Sequence changes in a minibinder against a leucine-rich repeat protein

The binder covered a surface of short strands and adjoining loops near the C-terminal end of the target sequence, which came from a leucine-rich repeat domain-containing protein of Flavobacterium psychrophilum. All structures and effects on binding described here were computed, and none was measured.

Target sequence: MKKLLFFILIPFLGIAQDFTANHIRYTITSSTAPFTVKVARNANFTGAAEIPETVAYNSENYAVTAIGESAFEGCTTLTSVTIPNSATSIGRYAFVGCSGLISVTIPNSVTTIGDEAFADCSGLTSVTIPNSVTDIENGAFFSCSGLTSVTIPNSVT

Starting binder, 78 residues: MKGERMIELVEDFFRERGFLVDVEAKEDSFEVTVPPRKEEMKKFGYHAVELFKAIKKNSDEYAGKPVTVHADTSLLNQ

A model of the two together, with the target as the first chain:
């Protein structure tokens, strides 16, 4: 009886690679043109997060297309963030617990604000949601106890 | 008309949650003023988004304008 040596080749999608540039972590989301990254989790980030439209890694320029899930979760000493015009989404929990964040500008490139993305941002006093946004997921602004004004565009479904 | 069904829907939405509100339809927006209690301020953003969705779904008078929800902070104990 012939022994059948059988290897199942399981196709895998590319393994995510993380890197740090200027104190900000990124996950590669496309390693072929067009090269893209998302902001990865940055635990205990302090001060100003100045996220560029592009970041260089291994001699390639990657477009920053998303603020990733939990990107700044629990960063109580994050004081400001610059979200680049290349970003199309703000992920689940992206700024949850950023109690030191007083304001945020959501650029006209963003279409989705994820689940609890700004939950517990107790320092926010107002937010303006651009006409590009179509999806505000559950609890995006829950427990924003300093928030006294919200303007929601008709693009939101 | 200044969105009378819209005003009634907004008033009902907040009354069901224990609030009395002032509602004003303006040319560029619907303006809702809520006299919140301090404990309810943590839910303000959530209620603002939920109100907008209720308006869009249930109001024949919704004119496709932005909706701004304000808290009347003069009633907060600070």
């Amino acid at each position: 009886m012939k022994k059948l040596l059988f290897f199942i080749l399981i196709p895998f999608l590319g393994i995510a690679q993380d890197f740090t540039a200027n104190h900000i972590r990124y996950t590669i989301t496309s390693s072929t043109a067009p090269f893209t990254v998302k902001v990865a989790r940055n635990a205990n980030f302090t001060g100003a997060a100045e996220i560029p439209e592009t970041v260089a890694y291994n001699s390639e320029n990657y477009a920053v297309t998303a603020i990733g899930e939990s990107a700044f979760e629990g960063c109580t000493t994050l004081t400001s963030v610059t979200i680049p015009n290349s970003a199309t989404s703000i992920g689940r929990y992206a700024f949850v617990g950023c109690s030191g964040l007083i304001s945020v500008t959501i650029p006209n490139s963003v279409t989705t604000i994820g689940d609890e993305a700004f939950a517990d941002c107790s320092g926010l006093t107002s937010v303006t949601i651009p006409n590009s946004v179509t999806d505000i997921e559950n609890g995006a602004f829950f427990s924003c106890s300093g928030l006294t004004s919200v303007t929601i565009p008709n693009s939101v479904t | 008309m200044k969105g009378e069904r819209m005003i009634e829907l907004v008033e009902d939405f907040f009354r069901e949650r224990g609030f009395l509100v002032d509602v004003e339809a303006k040319e560029d927006s619907f303006e809702v003023t809520v006299p919140p209690r301090k404990e309810e301020m943590k839910k303000f953003g959530y209620h603002a988004v939920e109100l907008f969705k209720a308006i869009k779904k249930n109001s024949d008078e919704y004119a496709g304008k932005p909706v701004t929800v304000h808290a009347d902070t003069s009633l907060l104990n600070q």

In the starting model, the binder's third strand paired with the target's backbone from Thr148 to Ile152, while its second helix lay across target residues including Ile136, Ser143, Leu147 and Val150. Each mutant was made from the running best, initially this design, and compared with it.

1. The first mutant combined K43R, G45S and Y46H in the second helix. Binder Lys43 had grazed target Phe142, Gly45 had lain near Phe141, Leu147 and Val150, and Tyr46 near Gly139, Phe141 and Phe142. The mutant scored below the starting design and was dropped. No reliable bound arrangement emerged. A serine may have crowded the space left by glycine, but the three changes could not be separated.

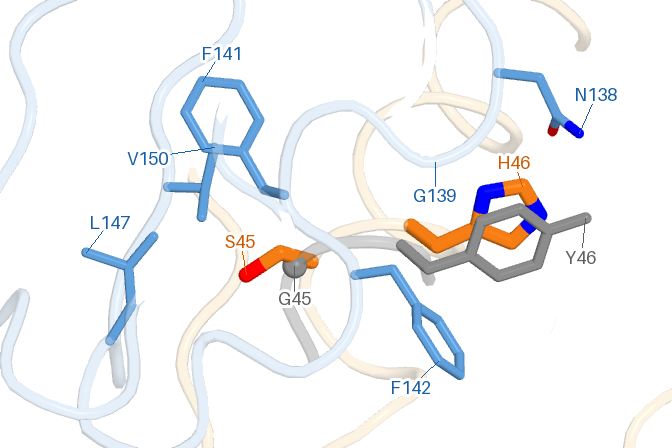
G45S and Y46H near target Asn138, Gly139, Phe141, Phe142, Leu147 and Val150, with old side chains gray, new ones orange and target residues blue. In every panel, a dashed line is a polar contact in that particular model; the text goes by what most predictions agree on, which may be fewer bonds.

2. V10I added a methylene group in the first helix, where binder Val10 had no consistent contact with the target. Predicted affinity was higher, and this mutant became the running best. Ile10 also stayed off the target. Elsewhere, binder Tyr46 and Val49 gained packing against target Asn138, and Val49 against Phe141, while binder Phe52 left target Pro153, Asn154 and Val156. Altered packing within the binder may have repositioned the second helix.

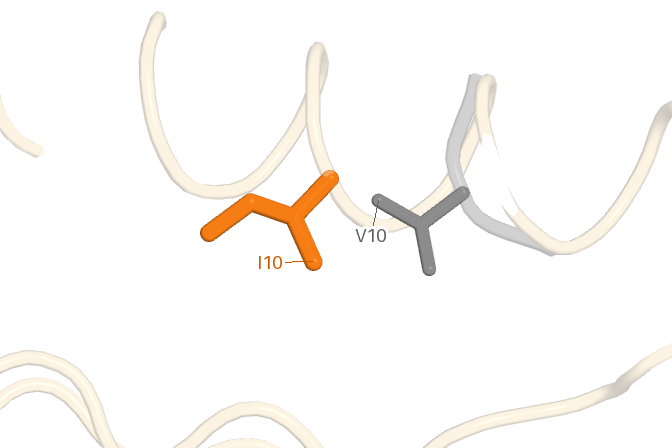
V10I, with no target residue close enough to be drawn.

3. E50Y put an aromatic ring in the second helix in place of binder Glu50, which had only brushed target Asn138. The calculation strongly disfavored the change, and it was not kept. The binder could no longer be placed with confidence, a result that the glutamate's marginal contact did not explain.

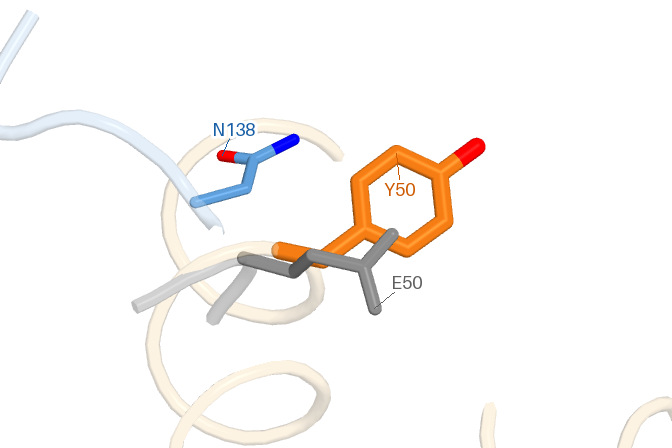
E50Y beside target Asn138.

4. K42S shortened binder Lys42, a second-helix residue that rested against target Ser143 and shared a backbone hydrogen bond with it. The change was predicted to be about neutral, so lysine stayed. Ser42 preserved both interactions, suggesting that they depended more on main-chain position than on a long, charged side chain.

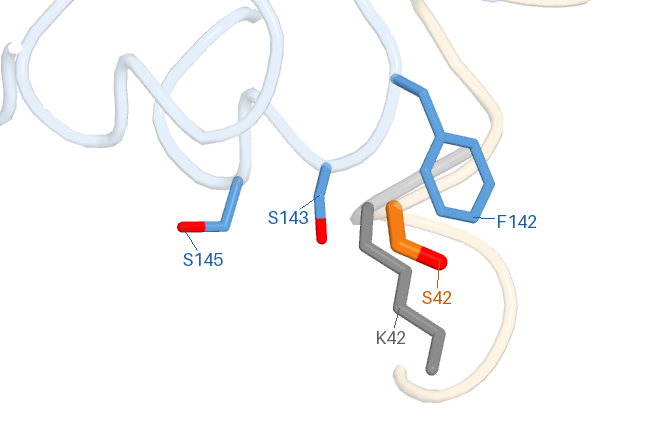
K42S with target Phe142, Ser143 and Ser145.

5. F44L, V49L and H70Y were made together. In the second helix, binder Phe44 had packed against target Leu147 and Thr148, and Val49 against target Ile136, Asn138 and Phe141; in the third strand, His70 had skimmed target Thr148 and Ser149. This mutant was a much poorer predicted binder and was discarded. It gave no dependable model of the complex. Both leucines preserved hydrophobicity, so shape may have mattered, although the tyrosine could also have been responsible.

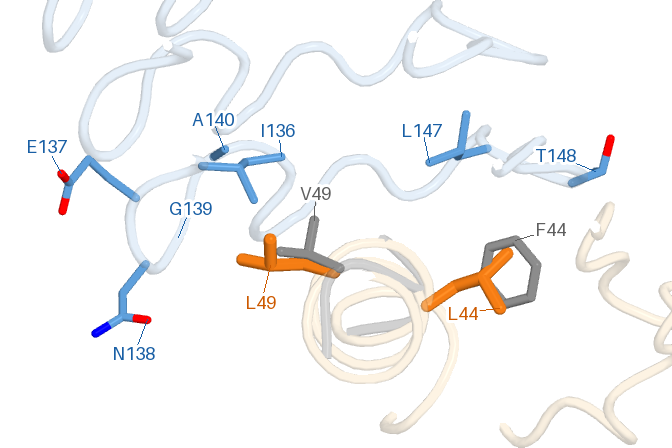
V49L and F44L with target residues Ile136 to Ala140, Leu147 and Thr148.

6. F44V, made alone, replaced the binder ring lying on target Leu147 and Thr148 with a small branched side chain. Predicted affinity was lower, and phenylalanine was retained. Val44 made only glancing contact with Leu147, probably because it was too short to reach the surface that the ring had covered.

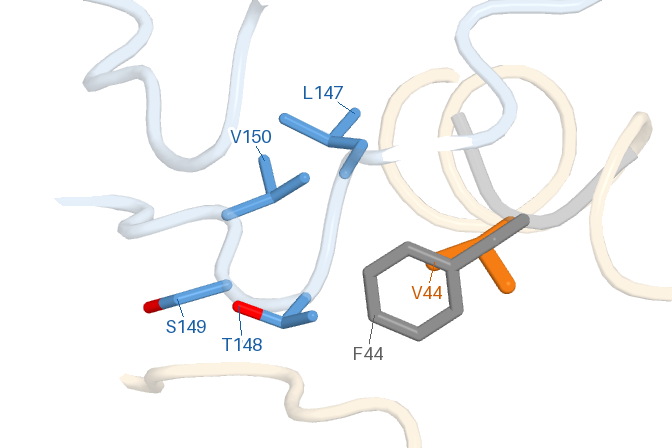
F44V with target Leu147, Thr148, Ser149 and Val150.

7. F44H exchanged the same phenyl ring, packed against target Leu147 and Thr148, for an imidazole. The mutant scored far below the running best and was set aside. Its placement on the target was uncertain. Histidine is flat but smaller and more polar, so this result and the valine result together suggested a need for both bulk and hydrophobicity.

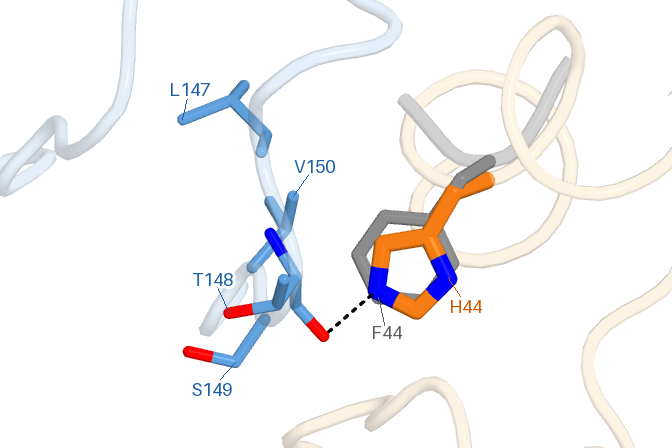
F44H with target Leu147, Thr148, Ser149 and Val150.

8. A71Q lengthened binder Ala71, a third-strand residue that touched target Thr148 and paired with its backbone. The change was predicted to be beneficial and was carried forward. Gln71 kept the backbone pairing and traded the packing for a hydrogen bond to the backbone of target Leu147. The reach of its amide plausibly accounted for the gain.

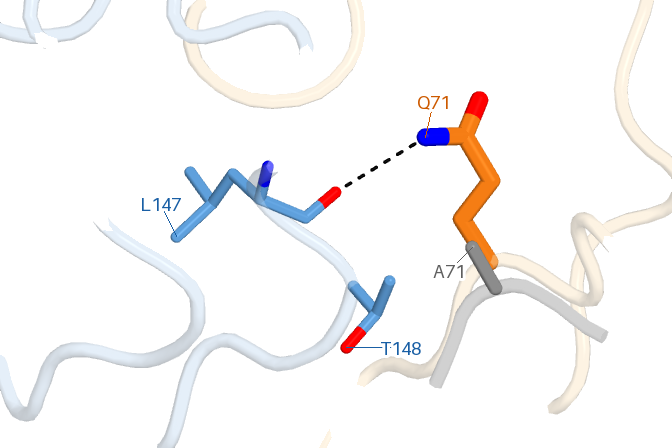
A71Q beside target Leu147 and Thr148.

9. G64K introduced a long side chain into a binder loop, where Gly64 had lightly touched target Asn154. Predicted affinity was much lower, and the running best stood. Lys64 did form a hydrogen bond to Asn154 through its backbone, so the contacts did not explain the loss.

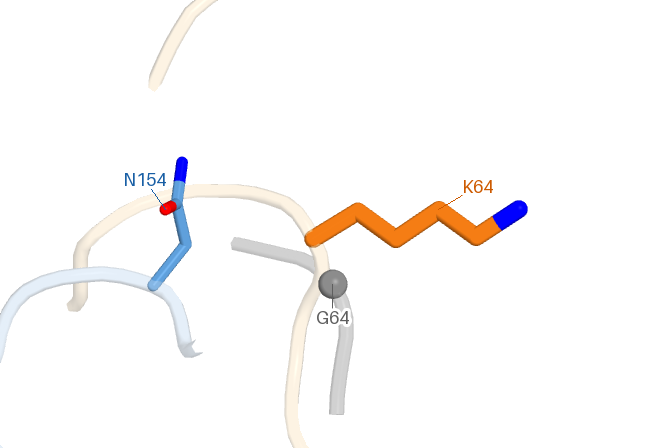
G64K beside target Asn154.

10. The next mutant combined K43Y, S59K and G64K. Binder Lys43 and Gly64 had made marginal contact with target Phe142 and Asn154, respectively, and the loop residue Ser59 had no lasting contact. The calculation favored the combination, and all three changes were kept. Tyr43 packed against target Phe142 and Lys64 against target Val156, binder Lys65 gained a backbone hydrogen bond with Asn154, and Lys59 remained free of the target. Aromatic packing may have helped, but no mutant isolated it. The contrast with G64K alone showed how much a result could depend on accompanying changes.

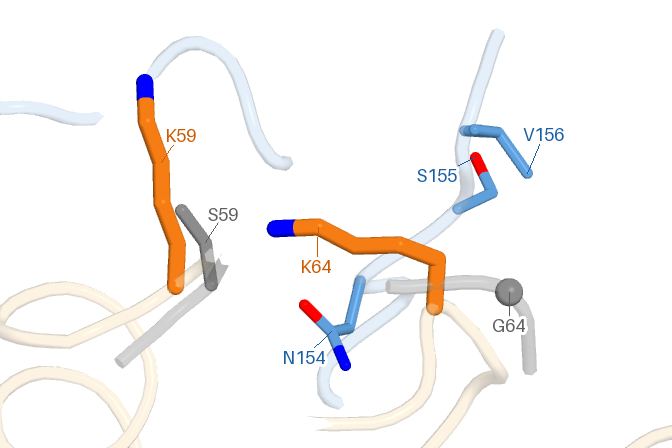
G64K and S59K with target Asn154, Ser155 and Val156.

11. K53R was joined by two reversions, K59S and Q71A. Binder Lys53, in the second helix, had packed against target Ile136 and hydrogen-bonded to its backbone and to Asn138; Lys59 had no regular partner, and Gln71 had bonded to target Leu147 and Thr148. The mutant scored about level with the running best and was not adopted. Arg53 kept the packing and the Asn138 bond but lost the bond to Ile136. Ala71 exchanged the Leu147 bond for packing on Thr148, and binder Lys65 lost its bond to target Asn154. These bonds were apparently dispensable here, unless opposing effects cancelled.

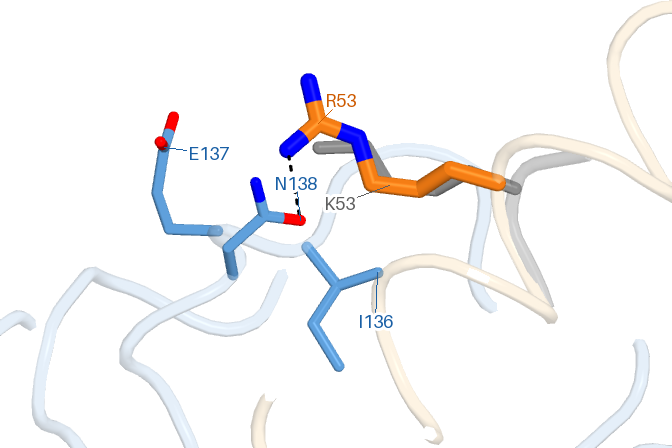
K53R with target Ile136, Glu137 and Asn138.

12. P35A and E39S were combined with Q71A. Binder Pro35, in a loop, and Glu39, in the second helix, had no persistent target contact, whereas Gln71 bonded to target Leu147 and Thr148. This was a better predicted binder and became the running best. Ala35 and Ser39 stayed off the target, and Ala71 kept only the backbone pairing with Thr148. Binder Phe44 gained contact with target Val150, while Lys42 lost contact with target Phe142. A small adjustment of the helix may have been responsible; glutamine was evidently not required at position 71.

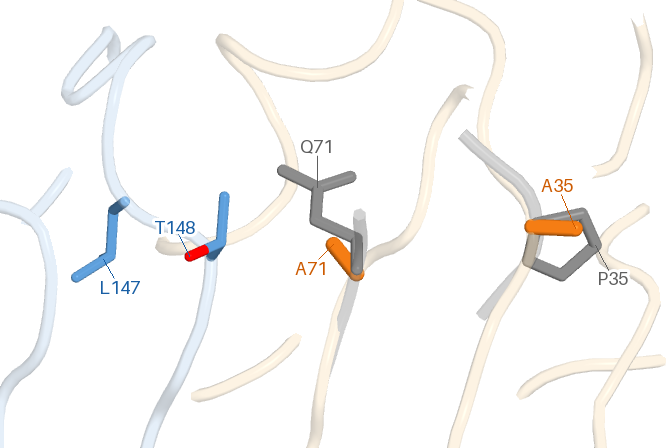
Q71A and P35A with target Leu147 and Thr148.

13. A48T, F52H and K65E altered the second helix and the following loop. Binder Ala48 had rested on target Val150, Phe52 had lain against target Ile129, Val133, Ile136 and Ile152, and the Lys65 backbone had bonded to target Asn154. The set was predicted to be deleterious and was dropped. Thr48 still met Val150, but His52 kept only Ile152, and Glu65 scarcely reached Asn154. Binder Phe44, Tyr46 and Ile55 also lost packing. A polar ring probably suited the hydrophobic patch less well, though its effect was not isolated.

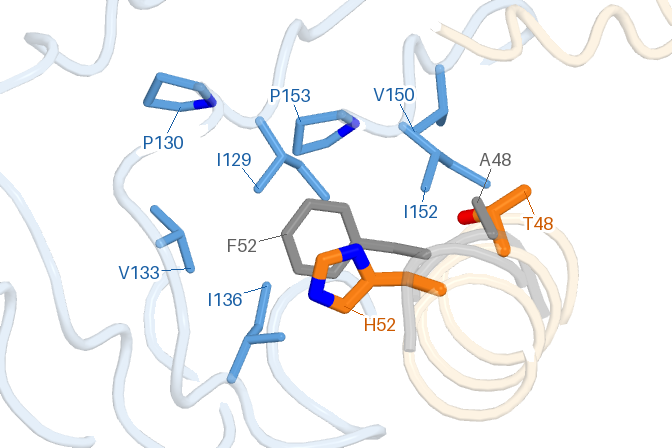
F52H and A48T with target residues including Ile129, Val133, Ile136, Val150 and Ile152.

14. M41I, L51F and F52L exchanged hydrophobic residues in the second helix. Binder Met41 had skirted target Cys144, Ser145, Leu147 and Thr148, Leu51 had contacted target Ile152, and Phe52 had covered the hydrophobic patch. The mutant scored far below the running best, which was retained. Ile41 only grazed Ser145, Phe51 still met Ile152, and Leu52 held target Ile129 and Ile152 but lost Val133 and Ile136. Hydrogen bonds from binder Lys56, Ala63 and Lys65 also disappeared. A ring at position 51 apparently could not replace the one at 52 in this combination.

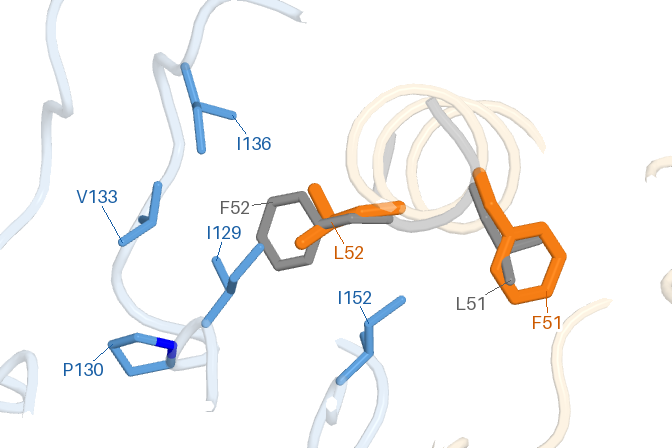
F52L and L51F with target Ile129, Pro130, Val133, Ile136 and Ile152.

15. L51V, K53T and I55L fell in the same helix. Binder Leu51 and Ile55 had both pressed against target Ile152, while Lys53 engaged target Ile136 and Asn138. Predicted affinity was far lower, and none of the changes was kept. Val51 and Thr53 had no stable target contact, Leu55 hardly met Ile152, and binder Phe44, Tyr46 and Val49 each lost some packing. The shorter or differently branched side chains probably failed to span the gap to the target.

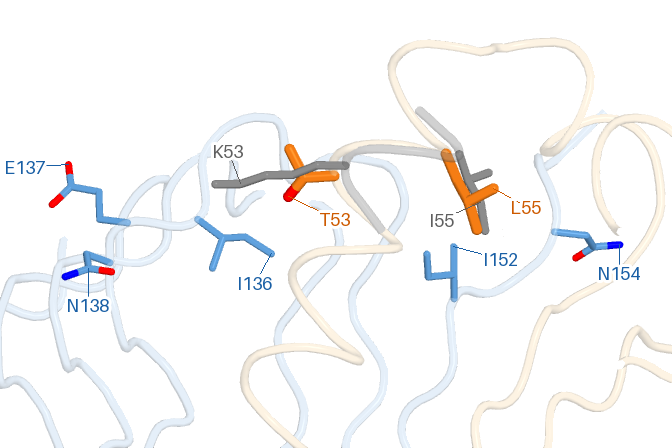
K53T and I55L with target Ile136, Glu137, Asn138, Ile152 and Asn154.

16. M6T replaced binder Met6, a first-helix residue at the fringe of target Asn154. The calculation showed essentially no preference, and methionine remained. Thr6 had no consistent target contact; binder Ile55 gained packing against Asn154 as Lys65 lost its bond to it. The methionine's faint contact seemed to contribute little.

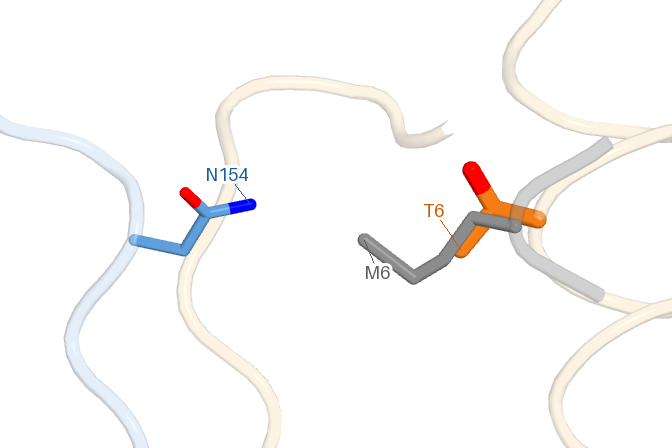
M6T near target Asn154.

17. K42F was combined with V67I and V69S in the third strand. Binder Lys42, Val67 and Val69 had shared backbone hydrogen bonds with target Ser143, Ile152 and Val150, respectively. The mutant was strongly disfavored by the calculation and was discarded. Phe42 kept the Ser143 contacts and added target Ser145, but Ile67 and Ser69 lost their pairing. The binder shifted, with its Asp28 and Phe30 pairing instead with target Asn154 and Ile152. Serine favors strands less than valine does, so V69S may have loosened the strand, although the other changes could have contributed.

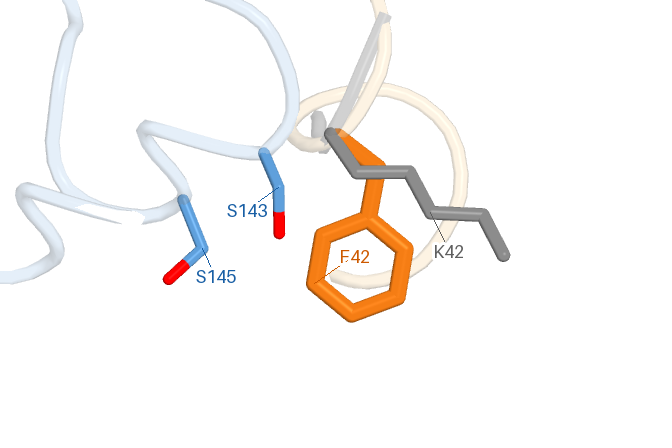
K42F with target Ser143 and Ser145.

The best design overall was mutant 12, a far better predicted binder than the start, with a confidently modelled interface. It carried V10I, P35A, E39S, K43Y, S59K and G64K, position 71 having returned to alanine.

Final sequence: MKGERMIELIEDFFRERGFLVDVEAKEDSFEVTVAPRKSEMKYFGYHAVELFKAIKKNKDEYAKKPVTVHADTSLLNQ

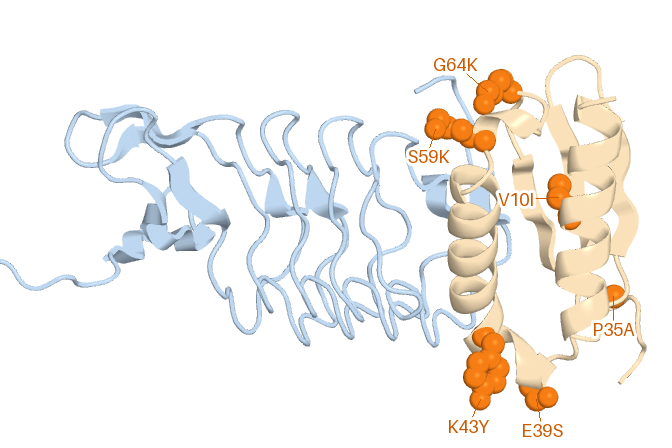
The final complex, with the target pale blue, the binder pale orange and side chains that differ from the start as orange spheres.

The predictions favored a binder that paired a strand with the target and packed a helix alongside. Binder Val67, Val69 and Ala71 bonded to the backbone of target Ile152, Val150 and Thr148, with glutamine also accepted at 71. On the helix, large hydrophobic rings were preferred: Phe44 against target Leu147, Thr148 and Val150 and, on evidence from combined changes, Phe52 against target Ile129, Val133, Ile136 and Ile152. Around them, the favored binder kept aliphatic Val49, Leu51 and Ile55, a long basic residue at 53 reaching target Asn138, and Tyr43 against target Phe142. Binder position 42 accepted lysine or serine.

The calculation disfavored a small or polar residue at binder position 44, tyrosine at 50, G64K alone, and combinations that trimmed the helix's contact residues or replaced the strand's valines. Several retained changes lay away from the target, so the predictions also appeared to reward how the rest of the binder supported its interface.